Mutating a minibinder against an Actinomycetes carrier domain-containing protein

The target was a carrier domain-containing protein from Actinomycetes.

Target sequence: MSAPQESARDLVATLTAKHLNLGQRELRPDEDLWNLGMTSLTCMGLMLEIEDALDVELPADRLNAETFASVNGIVAAVESVRQGVHGEETPART

Starting minibinder: SVPFVLEPLLPPAVRRARPAEVFRLQRAAPELYQEMKRKLRATLRRVDELKAQGPTPERKAEIRRLYERAARLIQEFVEEVRALLAQ

Structure prediction before any mutation:
Amino acid sequence: MSAPQESARDLVATLTAKHLNLGQRELRPDEDLWNLGMTSLTCMGLMLEIEDALDVELPADRLNAETFASVNGIVAAVESVRQGVHGEETPART
Amino acid sequence: SVPFVLEPLLPPAVRRARPAEVFRLQRAAPELYQEMKRKLRATLRRVDELKAQGPTPERKAEIRRLYERAARLIQEFVEEVRALLAQ
């Protein structure tokens, strides 16, 4: 059975490329997305589509320019939330 | 279905709203942020629906109008939260 992080990574990479209008260009995991033309509208649209597709909601303290600076940053934030890193007693922190 | 960016056609205040500022303001007003997200999501889903039907001049014009609405939703959120913080 494939690792869930690989599936989420593929989807995040695909959605990121679509929102940045990169066509079939493959993104490197550490490539700087702001240098590739991300704007406030693009960033918000990407975030919303990721949240819908993966059934997550990113907490406020993970919503920052560093998170959206690369596919790696976005995947790390998504995986942290999906895996419930904070356990059942404190599922969210600010 | 990737949204077309219309920043040159947007009000100057929206063009100056940085992602970091939008993210910071959502911490101050989480309910307003969620309301803006719901409206933005619906707007962008409509764009995707129109893109899936293929290009026509009429659909392209409506998509442009929807992107302008999406940008206004973000700007309205920024302005509303700034007003609350000034109280």

All structures and outcomes described here were predicted computationally, and none has been tested by experiment.

The first step made Val2→Ala and Ala17→Pro in the binder. Val2, in a loop, grazed target Asn21, while the backbone of Ala17 in helix 2 hydrogen-bonded to target Ser40. The modelled interaction was essentially unchanged, and the starting sequence remained the working design. Pro17 kept the bond, plausibly because it depended on the backbone alone.

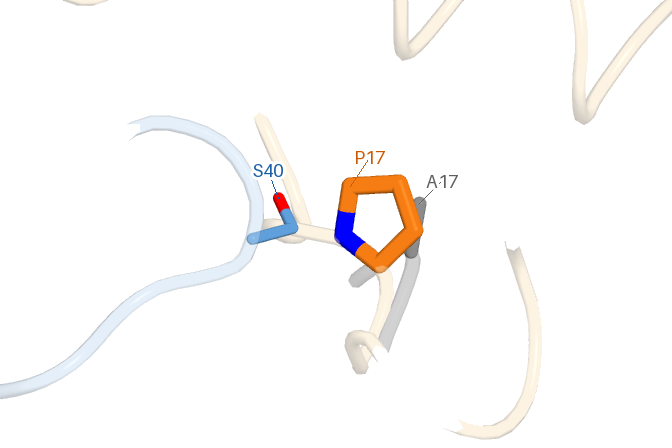
Ala17→Pro beside target Ser40, with the old side chain gray, the new one orange and target residues blue. Each close-up shows one of several predicted models, with close polar atoms joined by dashes; the text follows the consensus of the predictions, so the two can differ.

Next came Val5→Ile, at a helix 1 position without lasting contact, and Tyr33→Ala, which removed a helix 3 ring lying against target Met44 and Leu63. Predicted stability stayed about level, and neither was kept. Ala33 lost those contacts, but binder Gln26 now met target Met44, perhaps compensating.

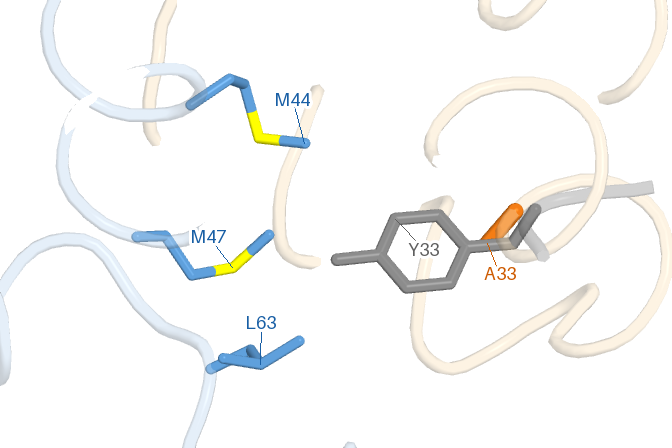
Tyr33→Ala with target Met44, Met47 and Leu63.

The third step paired Gln26→Met in helix 2 with Ala70→Gly in helix 4. Gln26 had rested on target Ala60 and hydrogen-bonded to its backbone, while Ala70 skimmed target Leu41. The modelled interaction got stronger, and both entered the working design. Met26 settled against target Met44 and Leu63, and binder Phe23 and Tyr67 gained contacts with target Trp34 and Leu41, respectively. A flexible nonpolar chain probably suited this greasy patch better than an amide, although the two mutations were not tested separately.

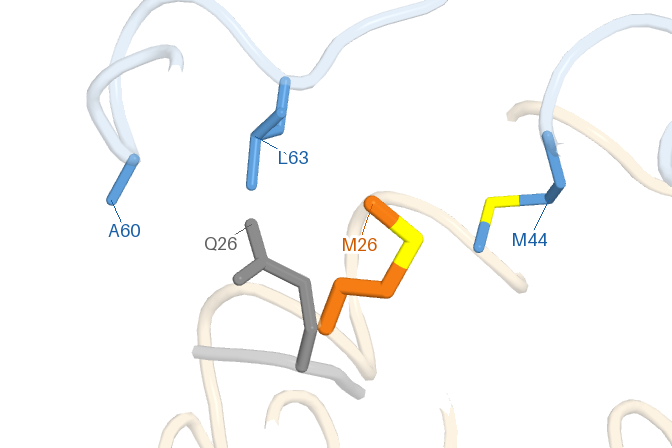
Gln26→Met with target Met44, Ala60 and Leu63.

Val2→Ser, Val22→Thr and Gln34→Met followed. Val2 now had no regular partner, Val22 in helix 2 brushed target Ser40, and Gln34 in helix 3 hydrogen-bonded to target Glu57. The set was predicted to destabilize the complex greatly and was dropped. Methionine could not replace the amide's hydrogen bond, but that alone hardly explained so large a decline.

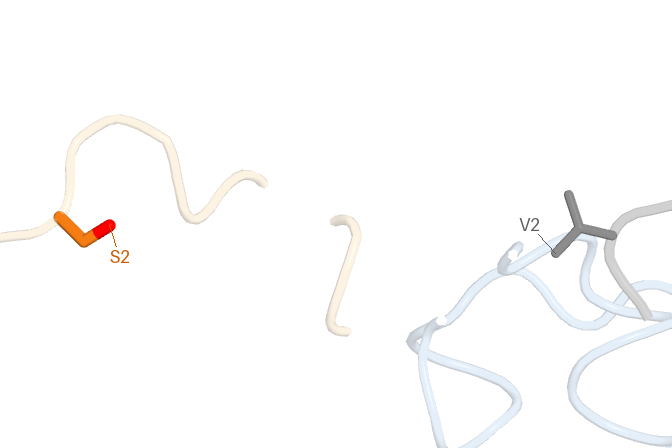
Val2→Ser, with the old binder overlaid on the new pose and no target residue near enough to draw.

Val2→Ser was then combined with Ile74→Ala, shortening a helix 4 side chain that lay against target Leu41 and Met44. The modelled interaction became much weaker, and the pair was discarded. Ala74 scarcely reached Leu41, while binder Leu40 and Tyr67 lost their respective contacts with target Met44 and Leu41. Thinner hydrophobic packing was a likely cause, though Ser2, shared with the previous step, could also have contributed.

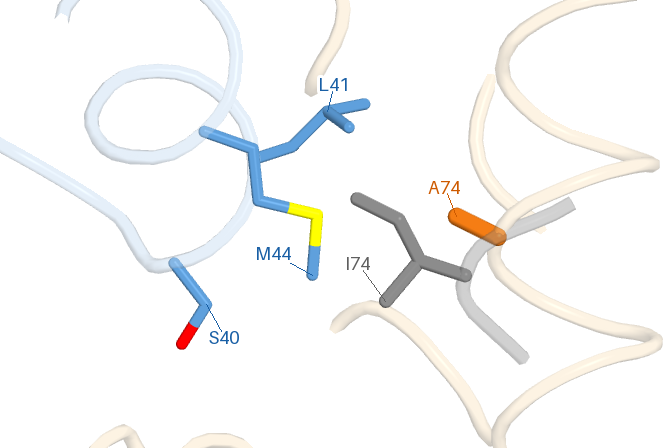
Ile74→Ala with target Ser40, Leu41 and Met44.

The sixth step introduced Leu44→Met in helix 3, with Ala71→Arg and Ile74→Phe in helix 4. Leu44 had lightly touched target Gly45 and Leu48, Ala71 grazed target Leu41, and Ile74 covered target Leu41 and Met44. Predicted binding weakened, so none was retained. Each new side chain made fuller contact, but binder Arg41 lost target Leu48 and its salt bridge to Asp52, and binder Tyr67 left target Leu41. The added bulk may have displaced useful interactions.

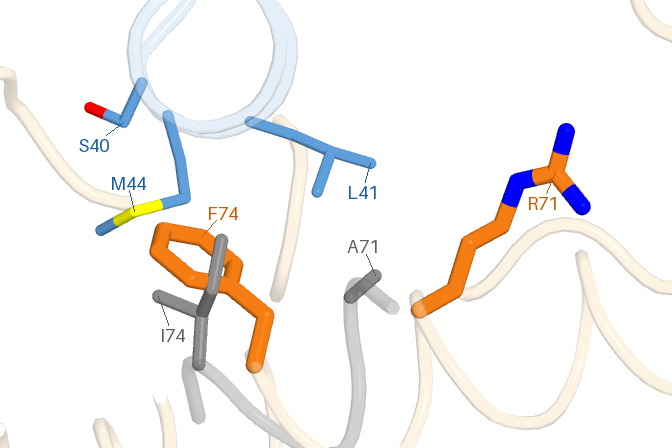
Ile74→Phe and Ala71→Arg with target Ser40, Leu41 and Met44.

Helix 2 then received Pro12→Ala and Arg18→Phe. Pro12 had no persistent contact, and Arg18 only brushed target Ser40. These mutations were predicted to stabilize the complex and joined the working design. Ala12 nestled against target Trp34 and Asn35, while Phe18 stayed peripheral. Binder Phe4 and Glu7 in helix 1 engaged target Ser40, the glutamate through hydrogen bonds, although binder Phe23 and Tyr33 shed some packing. Removing proline's backbone constraint may have let this end of the binder seat more closely.

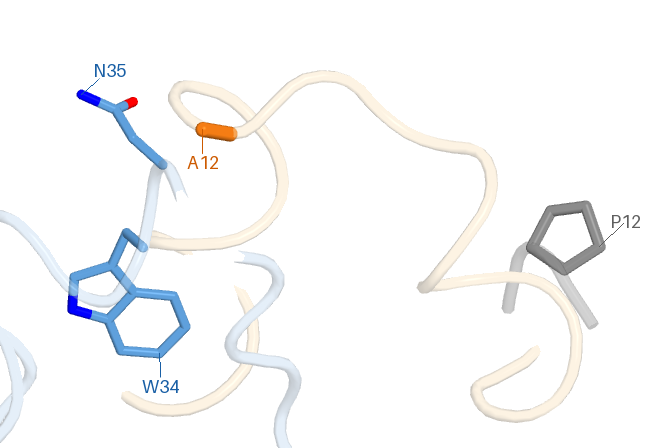
Pro12→Ala with target Trp34 and Asn35, the old binder overlaid on the new pose.

Pro8→Phe and Val22→Trp came next. Pro8 in helix 1 had rested on target Thr39, and Val22 skirted target Ser40 and Met44. The modelled interaction got weaker, and both were set aside. Trp22 pressed against target Ser40, Cys43 and Met44, but binder Ile74 lost Met44 and Phe8 hardly met Thr39. The large rings apparently gained contacts at the expense of existing ones.

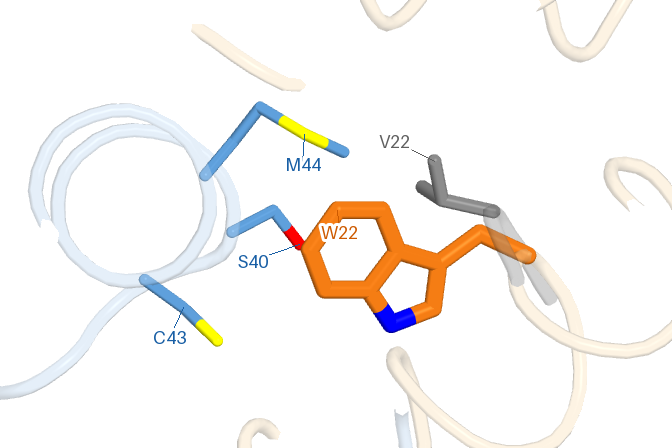
Val22→Trp with target Ser40, Cys43 and Met44.

The ninth step combined Arg16→His, Arg27→His and Ala71→Pro. In helix 2, Arg16 lay against target Trp34 and formed a salt bridge with Asp32, while Arg27 hydrogen-bonded to the backbone of target Ala60. Ala71 grazed target Leu41. Predicted stability fell sharply, and the working design stood. Neither histidine preserved those interactions, and binder Phe4 and Glu7 lost their hold on target Ser40. Histidine probably lacked arginine's reach and charge, and proline may have distorted helix 4.

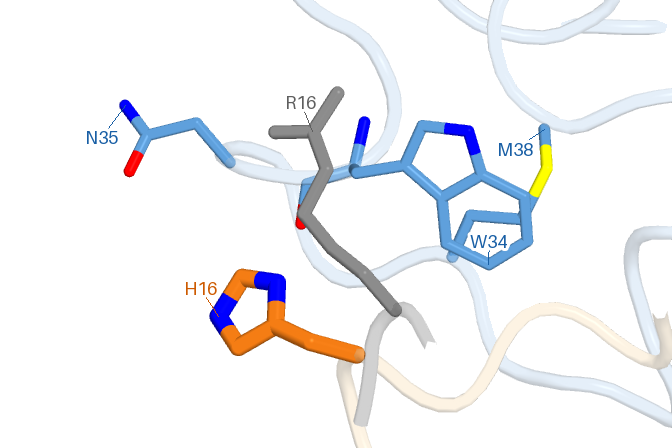
Arg16→His with target Trp34, Asn35 and Met38, the old binder overlaid on the new pose.

Ala12→Pro and Phe18→Arg restored two starting residues, alongside Arg27→Gln. Ala12 had contacted target Trp34 and Asn35, Phe18 skimmed target Ser40, and Arg27 bonded to target Ala60. The trio weakened the modelled interaction and was not adopted. Gln27 preserved its hydrogen bond, but Pro12 disengaged and helix 1 lost contacts with target Thr39 and Ser40, suggesting that the reversions were responsible.

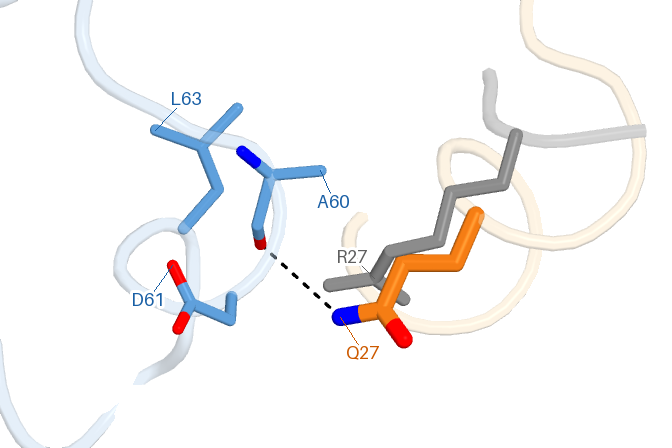
Arg27→Gln with target Ala60, Asp61 and Leu63.

The next mutations were Glu7→Tyr, Tyr33→Leu and Gln34→Lys. Glu7 had touched target Thr39 and hydrogen-bonded to both the backbone and side chain of Ser40. Tyr33 leaned on target Met44, and Gln34 just reached target Glu57. A large destabilization was predicted, and all were rejected. None of the replacements held a lasting contact, and binder Phe4, Pro8 and Arg15 also lost packing. Tyrosine was probably a poor substitute for a carboxylate accepting hydrogen bonds.

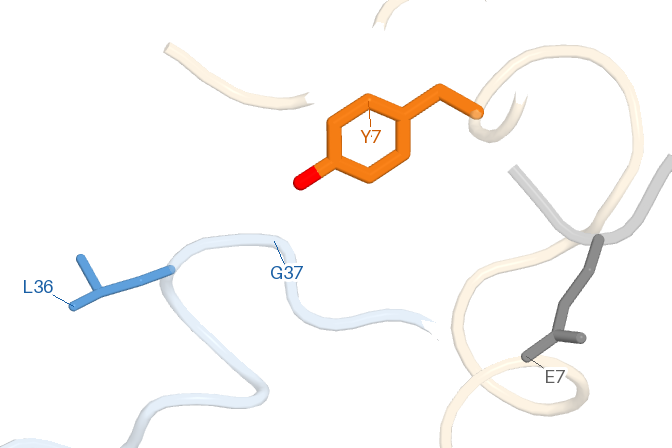
Glu7→Tyr with target Leu36 and Gly37, the old binder overlaid on the new pose.

The twelfth step made Phe23→Ile and Met26→Ile in helix 2. Phe23 had sat among target Cys43, Met44, Leu63, Asn64 and Phe68, with Met26 also against Leu63. The modelled interaction got far weaker, and neither was carried forward. The binder shifted, placing both isoleucines against target Ala60 and loosening the contacts of its own Glu7 and Ala12. Hydrophobicity alone seemed insufficient here, since short branched chains cannot mimic a broad ring or a long flexible chain.

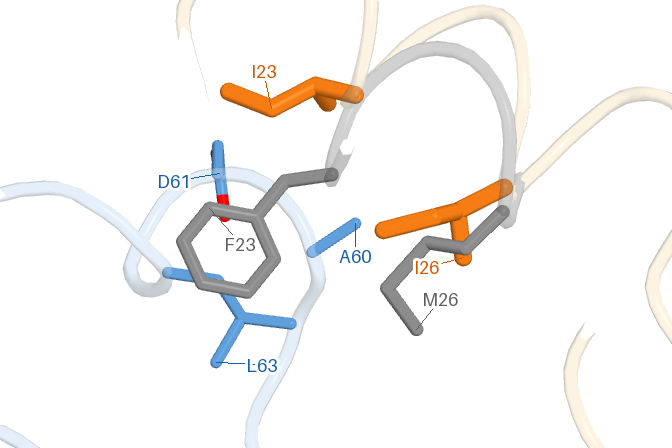
Phe23→Ile and Met26→Ile with target Ala60, Asp61 and Leu63, the old binder overlaid on the new pose.

Glu7→Val replaced the hydrogen-bonding partner of target Ser40, while Leu40→Val shortened a helix 3 residue touching target Leu48. Together they were predicted to destabilize the complex severely, so the working design was unchanged. Both valines made only glancing contact, and binder Ile74 lost target Met44. Missing hydrogen bonds and shorter nonpolar reach could each have mattered.

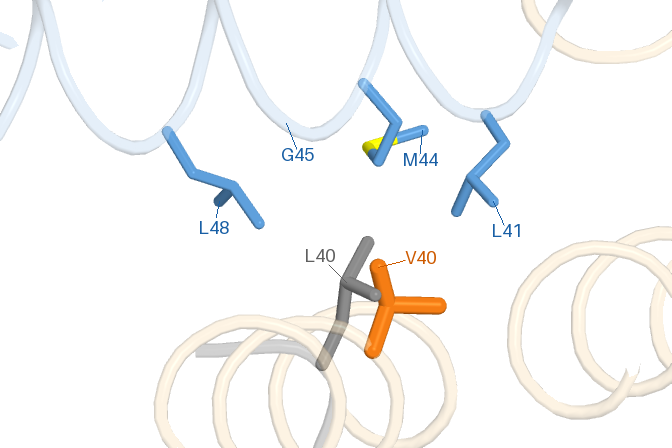
Binder Leu40→Val with target Leu41, Met44, Gly45 and Leu48.

Arg27→Leu, Lys37→Leu and Ile74→Trp were tried together. Arg27 had bonded to target Ala60, Lys37 in helix 3 lay along target Leu48 with salt bridges to Glu51 and Glu57, and Ile74 touched target Ser40, Leu41 and Met44. Predicted binding was much weaker, and the set was abandoned. The binder could not be placed reliably, leaving its new contacts unknown. Lost charge pairing and crowding by tryptophan were possible causes.

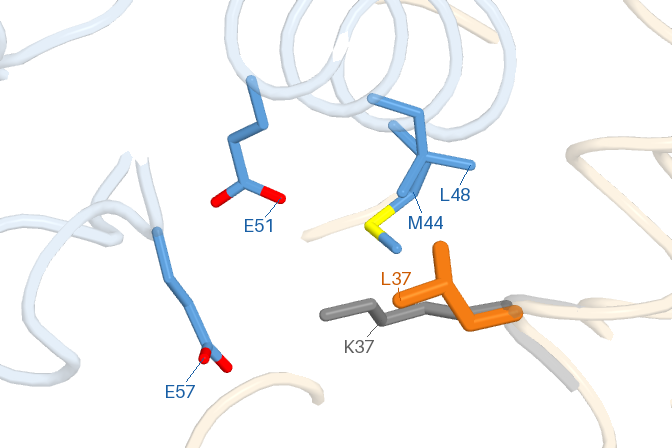
Lys37→Leu with target Met44, Leu48, Glu51 and Glu57, the variant overlaid on the earlier pose.

The fifteenth step brought Glu7→Phe, Arg15→Gln and Leu40→Ser. Glu7 had bonded to target Ser40, Arg15 in helix 2 hydrogen-bonded to the backbone of target Trp34 and Met38, and Leu40 met target Leu48. The modelled interaction weakened greatly, and nothing was kept. The arrangement was too uncertain to assign contacts, but changing polar anchors and a hydrophobic contact together may have removed too much support.

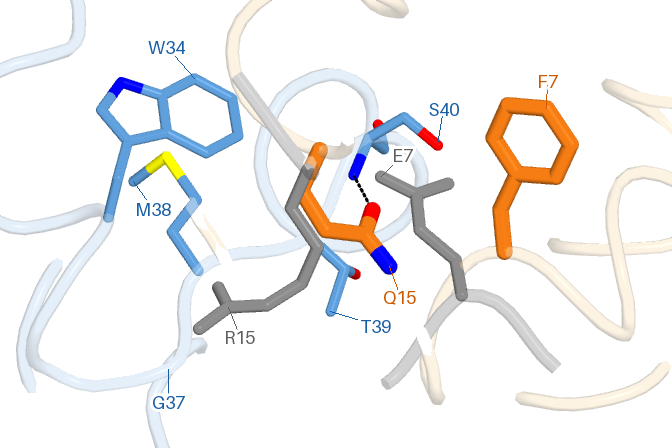
Arg15→Gln and Glu7→Phe with target Trp34, Gly37, Met38, Thr39 and Ser40.

Ala12→Lys and Phe18→His altered the alanine against target Trp34 and Asn35 and the ring grazing target Ser40. The pair was predicted to destabilize the complex and was dropped. Lys12 found no stable partner, and binder Phe4 and Glu7 lost interactions with Ser40. The resemblance to the earlier reversion suggested that Ala12 and Phe18, singly or together, helped position helix 1.

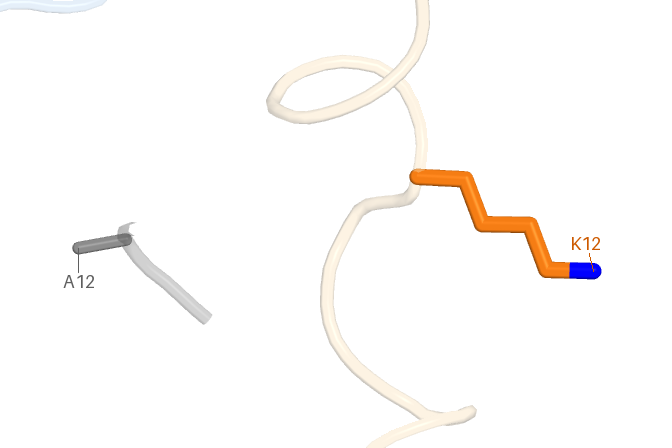
Ala12→Lys, with the old binder overlaid on the new pose and no target residue near enough to draw.

Pro19→Ala, Val47→Ala and Tyr67→Phe then changed helices 2, 3 and 4. Pro19 had rested on target Trp34, Val47 lacked a regular partner, and Tyr67 touched target Leu41. The modelled interaction got stronger, and all three passed into the working design. Ala19 kept Trp34 and added a backbone hydrogen bond to target Ser40, while Phe67 kept Leu41. Binder Arg16 gained target Ala65 but lost Asp32, and binder Ile74 left target Met44. Unlike proline, alanine has a backbone NH to donate, which might explain the gain, though no mutation was isolated.

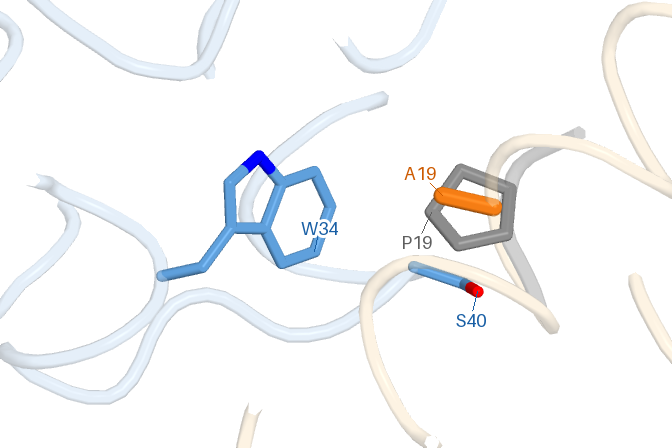
Pro19→Ala with target Trp34 and Ser40.

Pro8→Ala and Arg41→His followed. Pro8 had lain on target Thr39, while Arg41 in helix 3 touched target Leu48 and paired with Asp52. Predicted stability hardly moved, and the working design stood. Ala8 only brushed Thr39, and binder Arg45 lost its salt bridge to Asp52. His41, however, kept Leu48 and hydrogen-bonded to Asp52, and binder Leu44 gained target Leu41, perhaps balancing the losses.

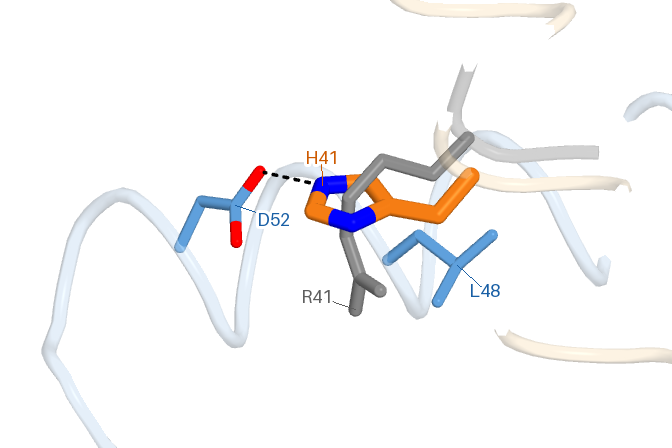
Arg41→His with target Leu48 and Asp52.

Pro8→Glu again replaced the proline on target Thr39, now with Ile74→Leu at the position against target Ser40 and Leu41. The modelled interaction was about as strong as before, and neither was adopted. Leu74 kept the same partners, probably because its size and chemistry matched isoleucine's. Glu8 grazed Thr39 and binder Phe4 and Ala19 lost interactions with Ser40, possibly offset by binder Arg15 reaching Thr39.

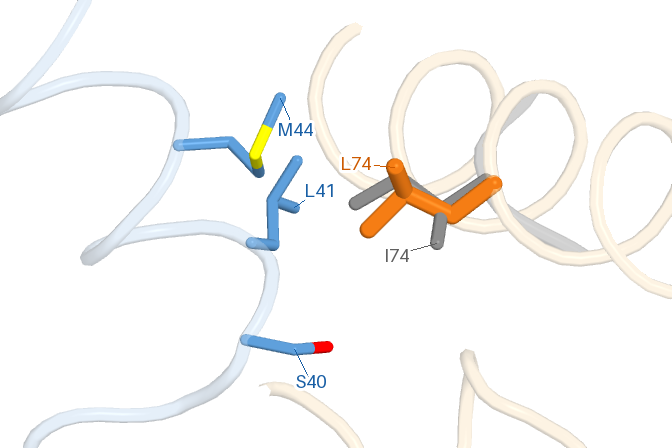
Ile74→Leu with target Ser40, Leu41 and Met44.

The best design carried Pro12→Ala, Arg18→Phe, Pro19→Ala, Gln26→Met, Val47→Ala, Tyr67→Phe and Ala70→Gly. Its modelled interaction was far stronger than the starting design's, and its interface was predicted with confidence.

Final sequence: SVPFVLEPLLPAAVRRAFAAEVFRLMRAAPELYQEMKRKLRATLRRADELKAQGPTPERKAEIRRLFERGARLIQEFVEEVRALLAQ

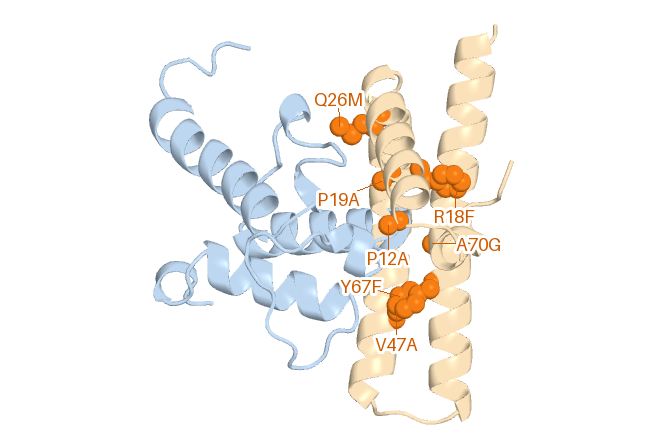
The final complex, with the target pale blue, the binder pale orange and side chains that differ from the start as orange spheres.

Overall, the predictions favored well-fitted nonpolar side chains over the target's Leu41, Met44, Leu48 and Leu63. On the binder, that meant an aromatic ring at 23, methionines at 26 and 36, leucine at 40, phenylalanine at 67 and isoleucine or leucine at 74. Along target Trp34 to Ser40, they favored alanines at binder positions 12 and 19, a hydrogen-bonding glutamate at 7 and long arginines at 15 and 16. Binder Lys37, Arg41 and Arg45 complemented the target's acidic Glu51, Asp52 and Glu57, although the salt bridges to Asp52 appeared replaceable.

The predictions disfavored designs that replaced binder Glu7, put isoleucine at 23 and 26, shortened Leu40, or made position 74 much smaller or larger. Bulky additions could also add contacts while weakening predicted binding. Because every step combined mutations, these preferences for individual positions remained inferences.